Client: What chemical problem does this site on the Actinomycetes acyl carrier protein pose?

Consultant: It is a largely helical surface where acidic and amide side chains lie among a few hydrophobic ones. Polar groups are comfortable in water, so a binder must compensate for the water it displaces.

Client: The target is: MTTDQSVEQGSRAAIERELLSFLEQRLRTSVAPDRDLFAEGLITSLFAMELVVQLEQTFDVSIVGPDLKMDSFRSVNAMADLVHRLQRAAPTDGA

The starting antibody Fv is: VH: QVQLLESGGGLVQPGGSLRLSCAASGFTVSYFAMSWVRQAPGKGLEWVSGISGGSGSTYYADSVKGRFTISRDNSKNTLYLQMNSLRAEDTAVYYCARANRMRKYATDFGYWGQGTLVTVSS VL: QSVLTQPPSASGTPGQRVTISCSGSSSNIGANEVSWYQQLPGTAPKLLIYKNDKRPSGVPDRFSGSKSGTSASLAISGLQSEDEADYYCSAGDSSGVSVVFGGGTKLTVL

A model of the two together, with the target as the first chain:
């Protein structure tokens, strides 16, 4: 009896690795997971809005309300924690 | 950026074999469900085979079961399709496709390679 | 014969709204999410719609999808000449792991 759609290696570590892969390709530089992306000028508020769409698409989550704030996207760690929390809060897929 | 690059297509006689490769970059191939989708010349899209994210469970369309084998090599970040006992009706462009979402099973494909042509003819 | 039924062709003029239907059954569209793909001549398919009505990053909002019962529809508003392409619907089948496609609709922009 299968109870969820989560990838076995799609846990917190997999989310972080895929976030790093996306950001490093887009920014053309390495990104430490705790690096403050706004303070270091690596991303703008406009780019962060693009990230919302990308995160919702890739990780099948909805980022709304109090989660839609700058601190949620400040670092790879912050984004990975947010995505992981939202995935765990989502209803189990019965199909 | 996510990129998928197919190779290994060509001309082969009926009954022959061919192995297609799909080199992936910009993502970890084992985290996403992957599929092969084919398109015969002038025809529509036909899903051929899939491999699940994580576990690597494999699935096949009835038209290819027992003849085709999907696999991946995680160390090379590469997806394969081994095609045996080829028939004229297998003639198509073969696309490598990645799941749109990071899920075990995928029915929507957000990223596609350019395709590689397989021609099965005497 | 494709499992999902689409009209083989559709047409419109620039600026108009066109819809493309996709008809299936309770075992595919009725139970599963619908996706739509655009295929420009000589190119790979591009995902336009997933989860019935969601647009991936980079797809303009003039493309919209809907699903009702065992049928789905793609709407293209503000039709442009570059929208001339083949359009495919897809859905999971009764197994939940395999995918079925519509036969495709050739859209001509007059």
């Amino acid at each position: 009896m299968t109870t969820d759609q989560s990838v076995e290696q799609g846990s917190r570590a997999a989310i972080e690795r895929e976030l790093l892969s996306f950001l490093e390709q887009r920014l053309r530089t390495s990104v430490a997971p705790d690096r403050d992306l706004f303070a270091e000028g690596l991303i703008t508020s406009l780019f962060a809005m693009e990230l919302v769409v990308q995160l919702e698409q890739t990780f099948d989550v909805s980022i709304v309300g109090p989660d839609l704030k700058m601190d949620s996207f400040r670092s790879v760690n912050a984004m990975a924690d947010l995505v992981h929390r939202l995935q765990r809060a989502a209803p189990t897929d019965g199909a | 950026q996510v990129q998928l690059l197919e190779s290994g297509g060509g001309l082969v006689q009926p009954g022959g074999s061919l192995r297609l490769s799909c080199a992936a970059s910009g993502f970890t191939v084992s985290y996403f469900a992957m599929s092969w989708v084919r398109q015969a010349p002038g025809k529509g899209l036909e899903w051929v085979s899939g491999i699940s994210g994580g576990s690597g469970s494999t699935y096949y369309a009835d038209s290819v079961k027992g003849r085709f084998t999907i696999s991946r090599d995680n160390s090379k970040n590469t997806l394969y399709l081994q095609m045996n006992s080829l028939r004229a009706e297998d003639t198509a462009v073969y696309y490598c496709a990645r799941a749109n979402r990071m899920r075990k099973y995928a029915t929507d494909f957000g990223y596609w390679g350019q395709g590689t042509l397989v021609t099965v003819s005497s | 014969q494709s499992v999902l039924t689409q009209p083989p062709s559709a047409s419109g003029t620039p600026g108009q709204r066109v819809t493309i239907s996709c008809s299936g059954s309770s075992s595919n569209i009725g139970a599963n999410e619908v996706s739509w793909y655009q295929q420009l001549p000589g190119t790979a398919p591009k995902l336009l719609i997933y989860k019935n009505d969601k647009r991936p990053s980079g797809v303009p909002d003039r493309f919209s999808g809907s699903k009702s019962g065992t049928s789905a529809s793609l709407a293209i508003s503000g039709l442009q000449s570059e929208d001339e392409a083949d359009y495919y619907c897809s859905a999971g089948d009764s197994s939940g792991v395999s995918v079925v496609f519509g036969g495709g609709t050739k859209l001509t922009v007059l």

Consultant: All structures and outcomes here come from computation, with no measured affinities behind them. Numbering is sequential along each chain. Binder residues carry VH or VL, and all others belong to the target. Each trial is compared with the template, the best design so far.

Client: With VH p.Phe27Tyr + VH p.Lys104Thr + VL p.Ser57Thr, would the binder hold on more firmly?

Consultant: No, far less firmly, by prediction. In the template, VH Lys104 in CDR-H3 and VL Ser57 in CDR-L2 hydrogen-bond through their backbones to target Gln5 and Gln57, respectively, while VH Phe27 in CDR-H1 only grazes the surface. The variant has no reliable docking geometry, so contacts cannot explain the loss. The template stays.

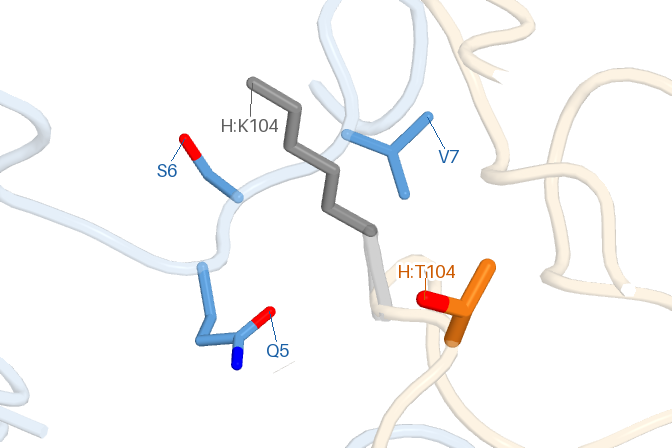
VH p.Lys104Thr is overlaid on the earlier pose near target Gln5 and Val7, with the old side chain gray, the new orange and target residues blue. Dashes in these pictures mark polar contacts in a single prediction; the discussion ignores those that don't recur across predictions.

Client: Verdict on VH p.Asn100Leu + VH p.Tyr105Asn + VL p.Ser57Gln?

Consultant: Predicted to be beneficial. In CDR-H3, VH Leu100 still rests against target Gln57 without the asparagine's hydrogen bond, and VH Asn105 gives up the tyrosine's contacts with Gln5. VL Gln57 keeps its backbone bond and, being longer than serine, reaches Val53. The pose shifts too, bringing CDR-H1 against Val7, so no single swap earns the credit. All three enter the template.

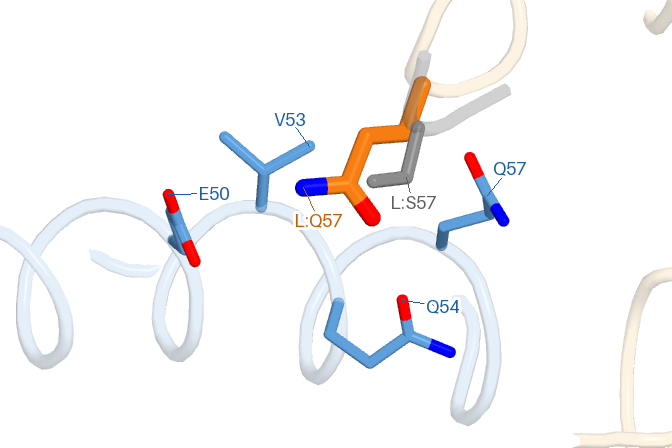
VL p.Ser57Gln is shown with target Glu50, Val53 and Gln57.

Client: So if I introduce VH p.Tyr31His + VH p.Gly54Ala + VL p.Lys51Leu, does binding go down?

Consultant: Yes, predicted binding drops sharply, with no dependable pose. In the template, VH Tyr31 in CDR-H1 covers Val7, Gln9, Ala14 and Glu18, VH Gly54 in CDR-H2 bonds to Val7's backbone, and VL Lys51 in CDR-L2 pairs with Asp60. Leucine cannot form that salt bridge, which is one plausible cost. None is kept.

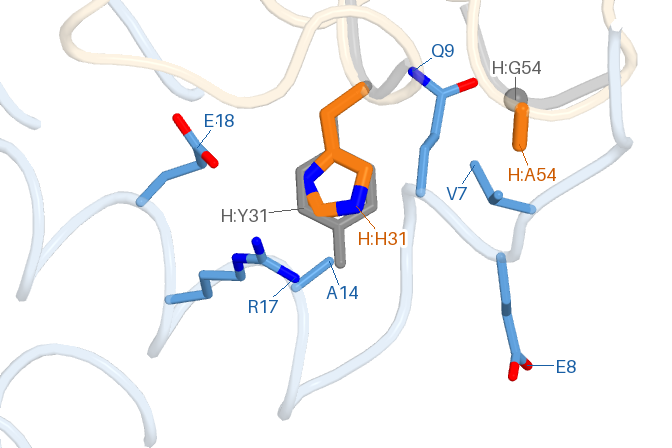
VH p.Tyr31His + VH p.Gly54Ala are overlaid on the earlier pose near target Val7, Gln9 and Glu18.

Client: Does binding survive VH p.Gly26Arg + VH p.Arg101Lys intact?

Consultant: No, it weakens greatly in the model, and no convincing complex emerges. VH Gly26 in CDR-H1 offers a backbone bond to Ser21, and VH Arg101 in CDR-H3 forms a salt bridge with Asp60. Lysine keeps the charge but lacks the flat guanidinium group that suits a carboxylate. Either that or losing glycine's flexibility could matter. The template stands.

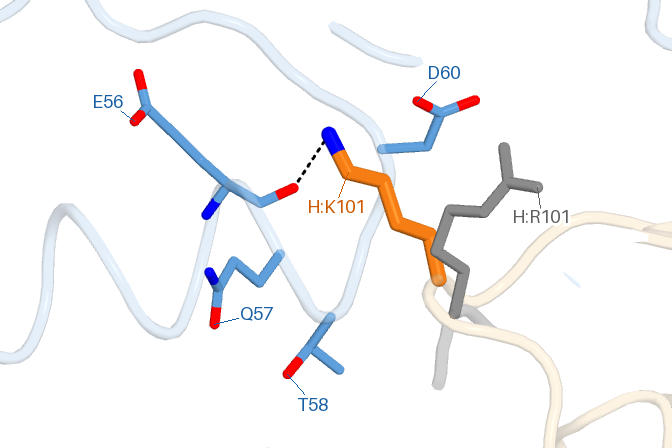
VH p.Arg101Lys is shown with target Gln57 and Asp60.

Client: Would VH p.Gly26Leu + VH p.Arg101Gln + VH p.Arg103His give a firmer hold?

Consultant: No, the expected hold is much weaker and the placement uncertain. Both CDR-H3 arginines pair with Asp60 in the template, and VH Arg103 also pairs with Asp93. Glutamine and mostly neutral histidine probably serve those acids poorly, though the CDR-H1 swap may contribute. Nothing carries forward.

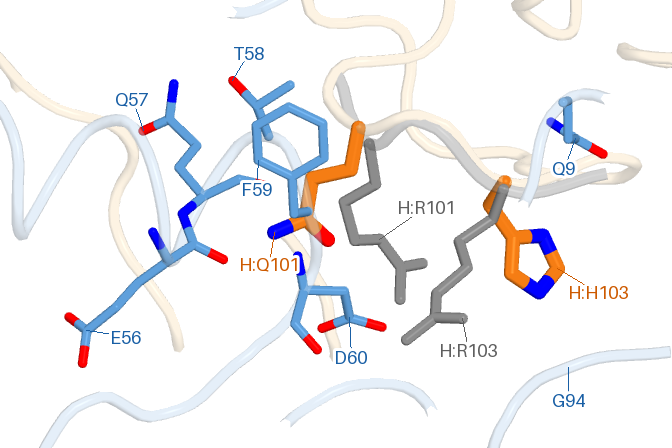
VH p.Arg103His + VH p.Arg101Gln are overlaid on the earlier pose around target Phe59 and Asp60.

Client: Verdict on VH p.Phe27Ile + VH p.Ser30Arg?

Consultant: Neutral, as computed. In CDR-H1, VH position 27 remains marginal, while VH Arg30 trades serine's contact with Val7 for a salt bridge to Asp4, close to the like charge of Arg17. The pose shifts, and VH Gly26 and VH Thr28 lose hydrogen bonds. Gains and losses seem to cancel, and the template is unchanged.

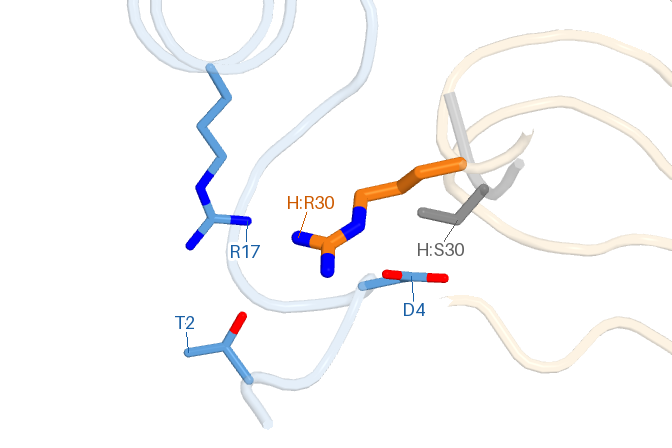
VH p.Ser30Arg is shown near target Asp4 and Arg17, with the old binder overlaid on the new pose.

Client: If I introduce VH p.Phe32Thr + VH p.Tyr111Thr, does binding go down?

Consultant: Yes, it is predicted to fall steeply, leaving no trustworthy pose. VH Phe32 in CDR-H1 lies against Glu18 and Thr58, whereas VH Tyr111 in CDR-H3 only brushes Gln54 and Gln57. Threonine is probably too small to fill the phenylalanine's space, though either ring might also support its loop. Both swaps are dropped.

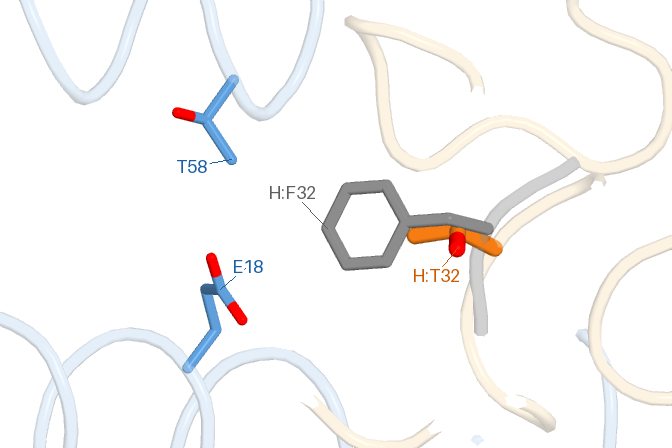
VH p.Phe32Thr is shown with target Glu18 and Thr58.

Client: Does binding survive VH p.Phe32Asn + VL p.Tyr50Ser?

Consultant: No, modelled binding is far weaker and the docking unresolved. The ring against Glu18 and Thr58 goes again, now with a framework tyrosine that skims target Gln57. This suggests a need for bulk at VH position 32, although neither trial isolates it. The template keeps both rings.

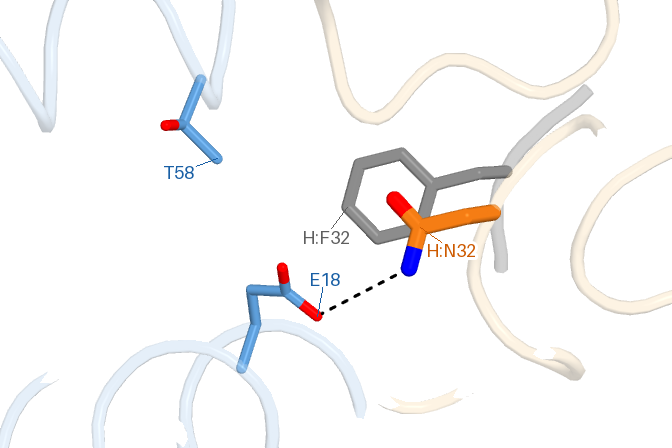
VH p.Phe32Asn is shown with target Glu18 and Thr58.

Client: With VH p.Arg103Ser + VH p.Asn105His, would it hold more firmly?

Consultant: No, less firmly, by prediction. VH Ser103 makes a backbone bond to Gln9 but forfeits the salt bridges to Asp60 and Asp93. VH His105 finds no steady partner, where asparagine hardly has one. Lost charge pairing is the likelier cause, and the template stays.

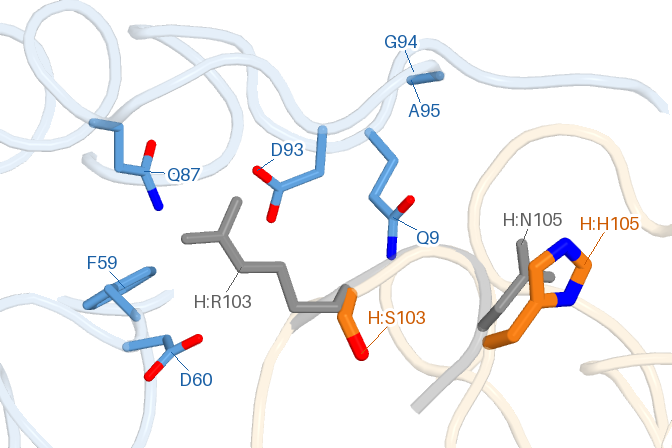
VH p.Arg103Ser + VH p.Asn105His are shown with target Gln9, Asp60 and Asp93.

Client: Verdict on VH p.Gly56Asn + VH p.Arg101Lys + VH p.Arg103Tyr?

Consultant: Strongly detrimental in the prediction, with no credible pose. VH Gly56 in CDR-H2 scarcely meets Asp4, but the other swaps remove both arginines from Asp60. Lysine and tyrosine may be inadequate partners for that carboxylate. None is retained.

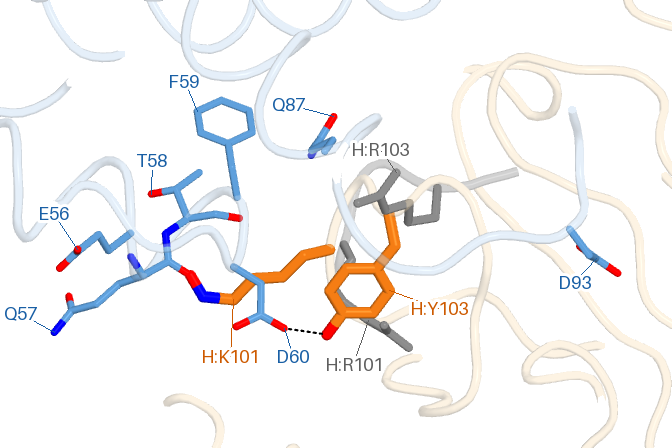
VH p.Arg101Lys + VH p.Arg103Tyr are shown with target Asp60 and Asp93.

Client: So if I introduce VH p.Tyr31Asn + VH p.Leu100Tyr, does binding go down?

Consultant: No, predicted binding goes up. VH Asn31 exchanges tyrosine's broad coverage for a focused contact with Glu18, including a hydrogen bond. VH Tyr100 keeps the packing against target Gln57 and adds a hydrogen bond to it. The pose shifts, shedding contacts with Val7. These polar partners may prefer side chains that both pack and bond. The pair joins the template.

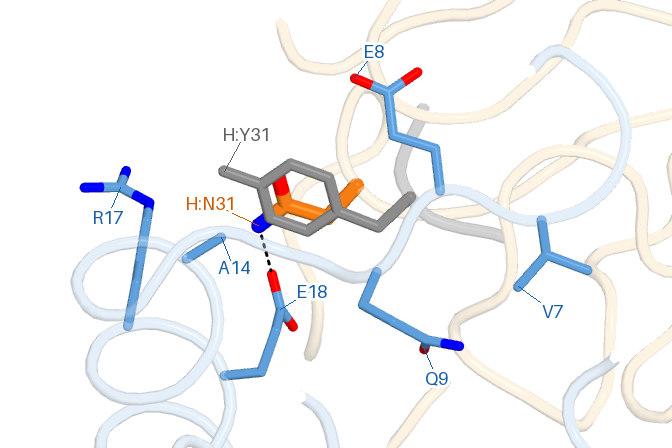
VH p.Tyr31Asn is shown with target Val7, Ala14 and Glu18.

Client: Does binding survive VH p.Met102Leu + VH p.Lys104Pro intact?

Consultant: No, it is expected to weaken severely. In CDR-H3, VH Leu102 retains methionine's contacts with Glu18, Thr58 and Phe59 but misses Ala14. VH Pro104 leans on Gln9, where lysine meets Glu8. Such modest changes hardly explain the size of the loss, though leucine's branching or proline's rigid backbone might strain the loop. Neither is kept.

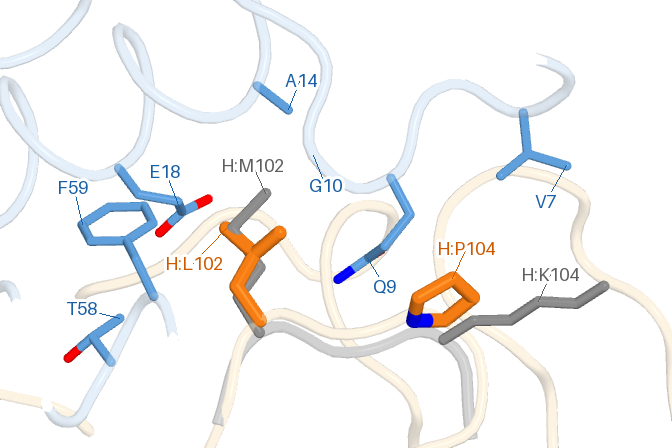
VH p.Met102Leu + VH p.Lys104Pro are shown with target Gln9, Ala14 and Phe59.

Client: Would VH p.Gly26Tyr + VL p.Arg55Gly make it hold more firmly?

Consultant: Yes, more firmly in the model. VH Tyr26 replaces glycine's backbone bond to Ser21 with packing against Gln25, whose flat amide can suit a ring. VL position 55 in CDR-L2 bonds to target Gln57 through its backbone either way. The ring is the more visible change, but its effect is not isolated. Both enter the template.

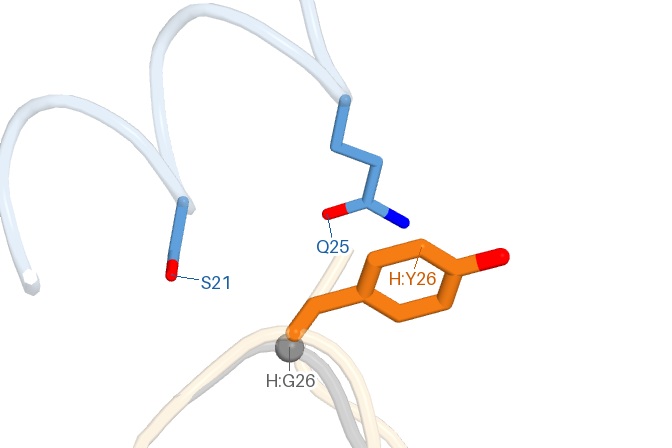
VH p.Gly26Tyr is shown with target Ser21 and Gln25.

Client: Verdict on VH p.Phe27Leu + VH p.Thr28Leu + VH p.Tyr100Phe?

Consultant: Predicted to be detrimental. VH position 27 stays peripheral. VH Leu28 covers more of the helix but loses threonine's side-chain bond to Glu18, and VH Phe100 loses tyrosine's bond to target Gln57. As the pose shifts, VH Asn31 also stops bonding to Glu18. New contacts, including a salt bridge from VH Arg98 to Glu18, apparently fail to compensate. The template stands.

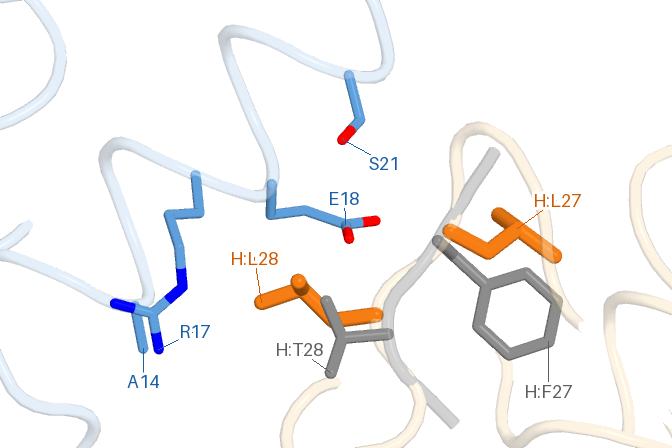
VH p.Thr28Leu + VH p.Phe27Leu are shown with target Ala14, Arg17 and Glu18.

Client: If I introduce VH p.Ser30Gly + VH p.Tyr100Arg, does binding go down?

Consultant: Yes, computed binding drops. VH position 30 has no lasting contact before or after. VH Arg100 bonds to target Gln57's backbone and pairs with Asp60, but VH Arg103 loses its packing on that acid and VL Gly55 loses its backbone bond. Another cation may simply crowd Asp60. Neither swap stays.

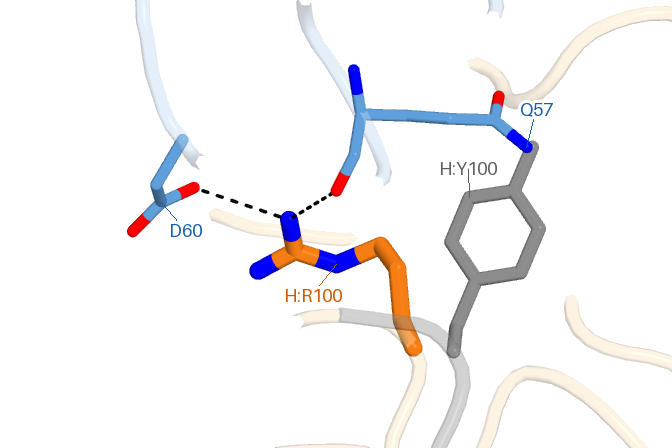
VH p.Tyr100Arg is shown with target Gln57 and Asp60.

Client: Does binding survive VH p.Phe32Lys + VH p.Gly54Val?

Consultant: No, it weakens drastically in the prediction, and the binder cannot be placed reliably. Lysine could in principle pair with Glu18, but it lacks the broad face that VH Phe32 presents to Glu18 and Thr58. VH Gly54 only grazes Gln9, yet valine might distort CDR-H2. The template is unchanged.

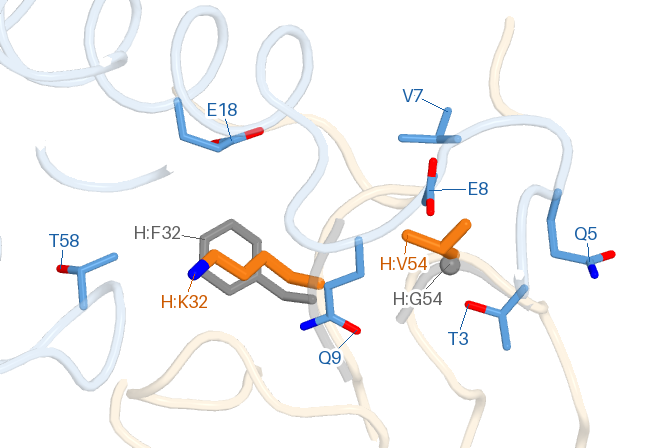
VH p.Phe32Lys + VH p.Gly54Val are overlaid on the earlier pose near target Gln9, Glu18 and Thr58.

Client: With VH p.Gly53Leu + VH p.Lys104Arg + VL p.Glu33Gly, would the hold be firmer?

Consultant: Yes, it is predicted to be firmer. Where lysine makes a backbone bond to Gln9, VH Arg104 lies along Val7 and Glu8 and bonds backbone to backbone with Glu8. VH position 53 in CDR-H2 still just brushes Gln9. VL position 33 in CDR-L1 has no steady contact either way, though shedding a negative charge may help near an acidic target. All three join the template and share the credit.

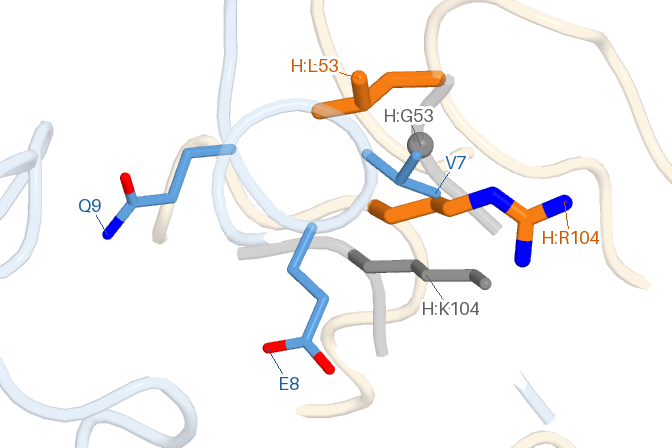
VH p.Lys104Arg + VH p.Gly53Leu are shown with target Val7, Glu8 and Gln9.

Client: Verdict on VH p.Tyr26Gly + VL p.Gly55Arg?

Consultant: Detrimental, as modelled. VH Gly26 makes backbone bonds to Ser21 and Gln25 but loses the ring's packing, while VL Arg55 keeps the same bond to target Gln57. This reversal agrees with the pair's earlier gain, again without separating the two swaps. The template stays.

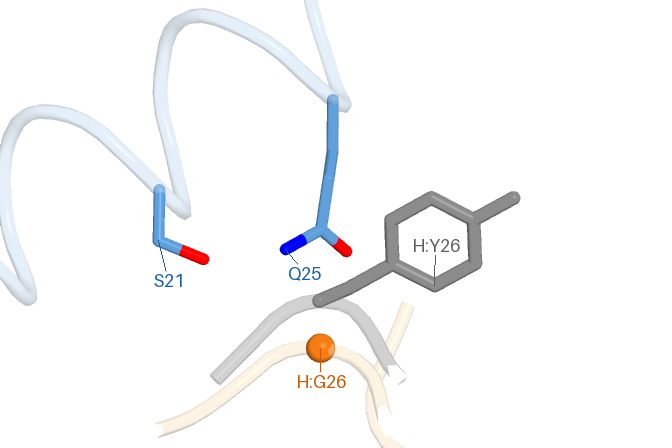
VH p.Tyr26Gly is shown with target Ser21 and Gln25.

Client: Which design comes out best overall?

Consultant: The current template, which has a confidently modelled interface and is predicted to bind far better than the start: VH: QVQLLESGGGLVQPGGSLRLSCAASYFTVSNFAMSWVRQAPGKGLEWVSGISLGSGSTYYADSVKGRFTISRDNSKNTLYLQMNSLRAEDTAVYYCARAYRMRRNATDFGYWGQGTLVTVSS VL: QSVLTQPPSASGTPGQRVTISCSGSSSNIGANGVSWYQQLPGTAPKLLIYKNDKGPQGVPDRFSGSKSGTSASLAISGLQSEDEADYYCSAGDSSGVSVVFGGGTKLTVL

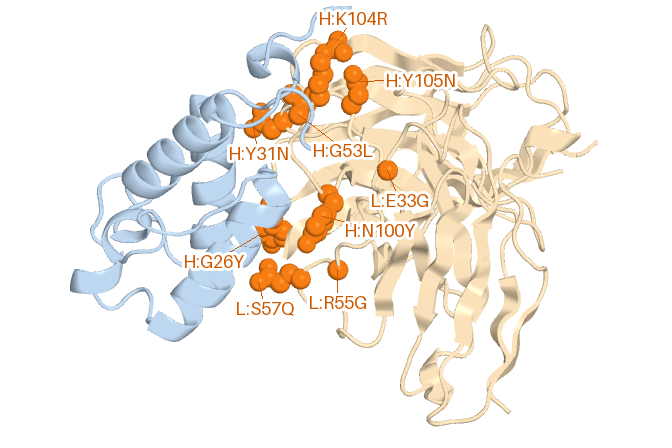
The final complex shows the target in pale blue and the binder in pale orange, with side chains that differ from the start as orange spheres.

Client: So what does this target want from a binder?

Consultant: The predictions favor positive charge around Asp60, supplied by VH Arg101, VH Arg103 and VL Lys51. They favor hydrophobic packing too, with aromatic VH Phe32 against Glu18 and Thr58, and flexible VH Met102 reaching Ala14, Ile15 and Phe59.

Polar target residues seem best served by hydrogen-bonding side chains: small VH Thr28 and VH Asn31 for Glu18, and aromatic VH Tyr100 for target Gln57. At the edges, larger side chains extend the contact, with VH Tyr26 on Gln25, VH Arg104 on Val7 and Glu8, and VL Gln57 on Val53.

The predictions disfavor replacing the arginines at Asp60 or adding another at VH position 100, putting polar residues at VH position 32, stripping the hydroxyls from VH Thr28 and VH Tyr100, and combining VH Leu102 with VH Pro104. Since every trial combines swaps, each single-position preference remains an inference.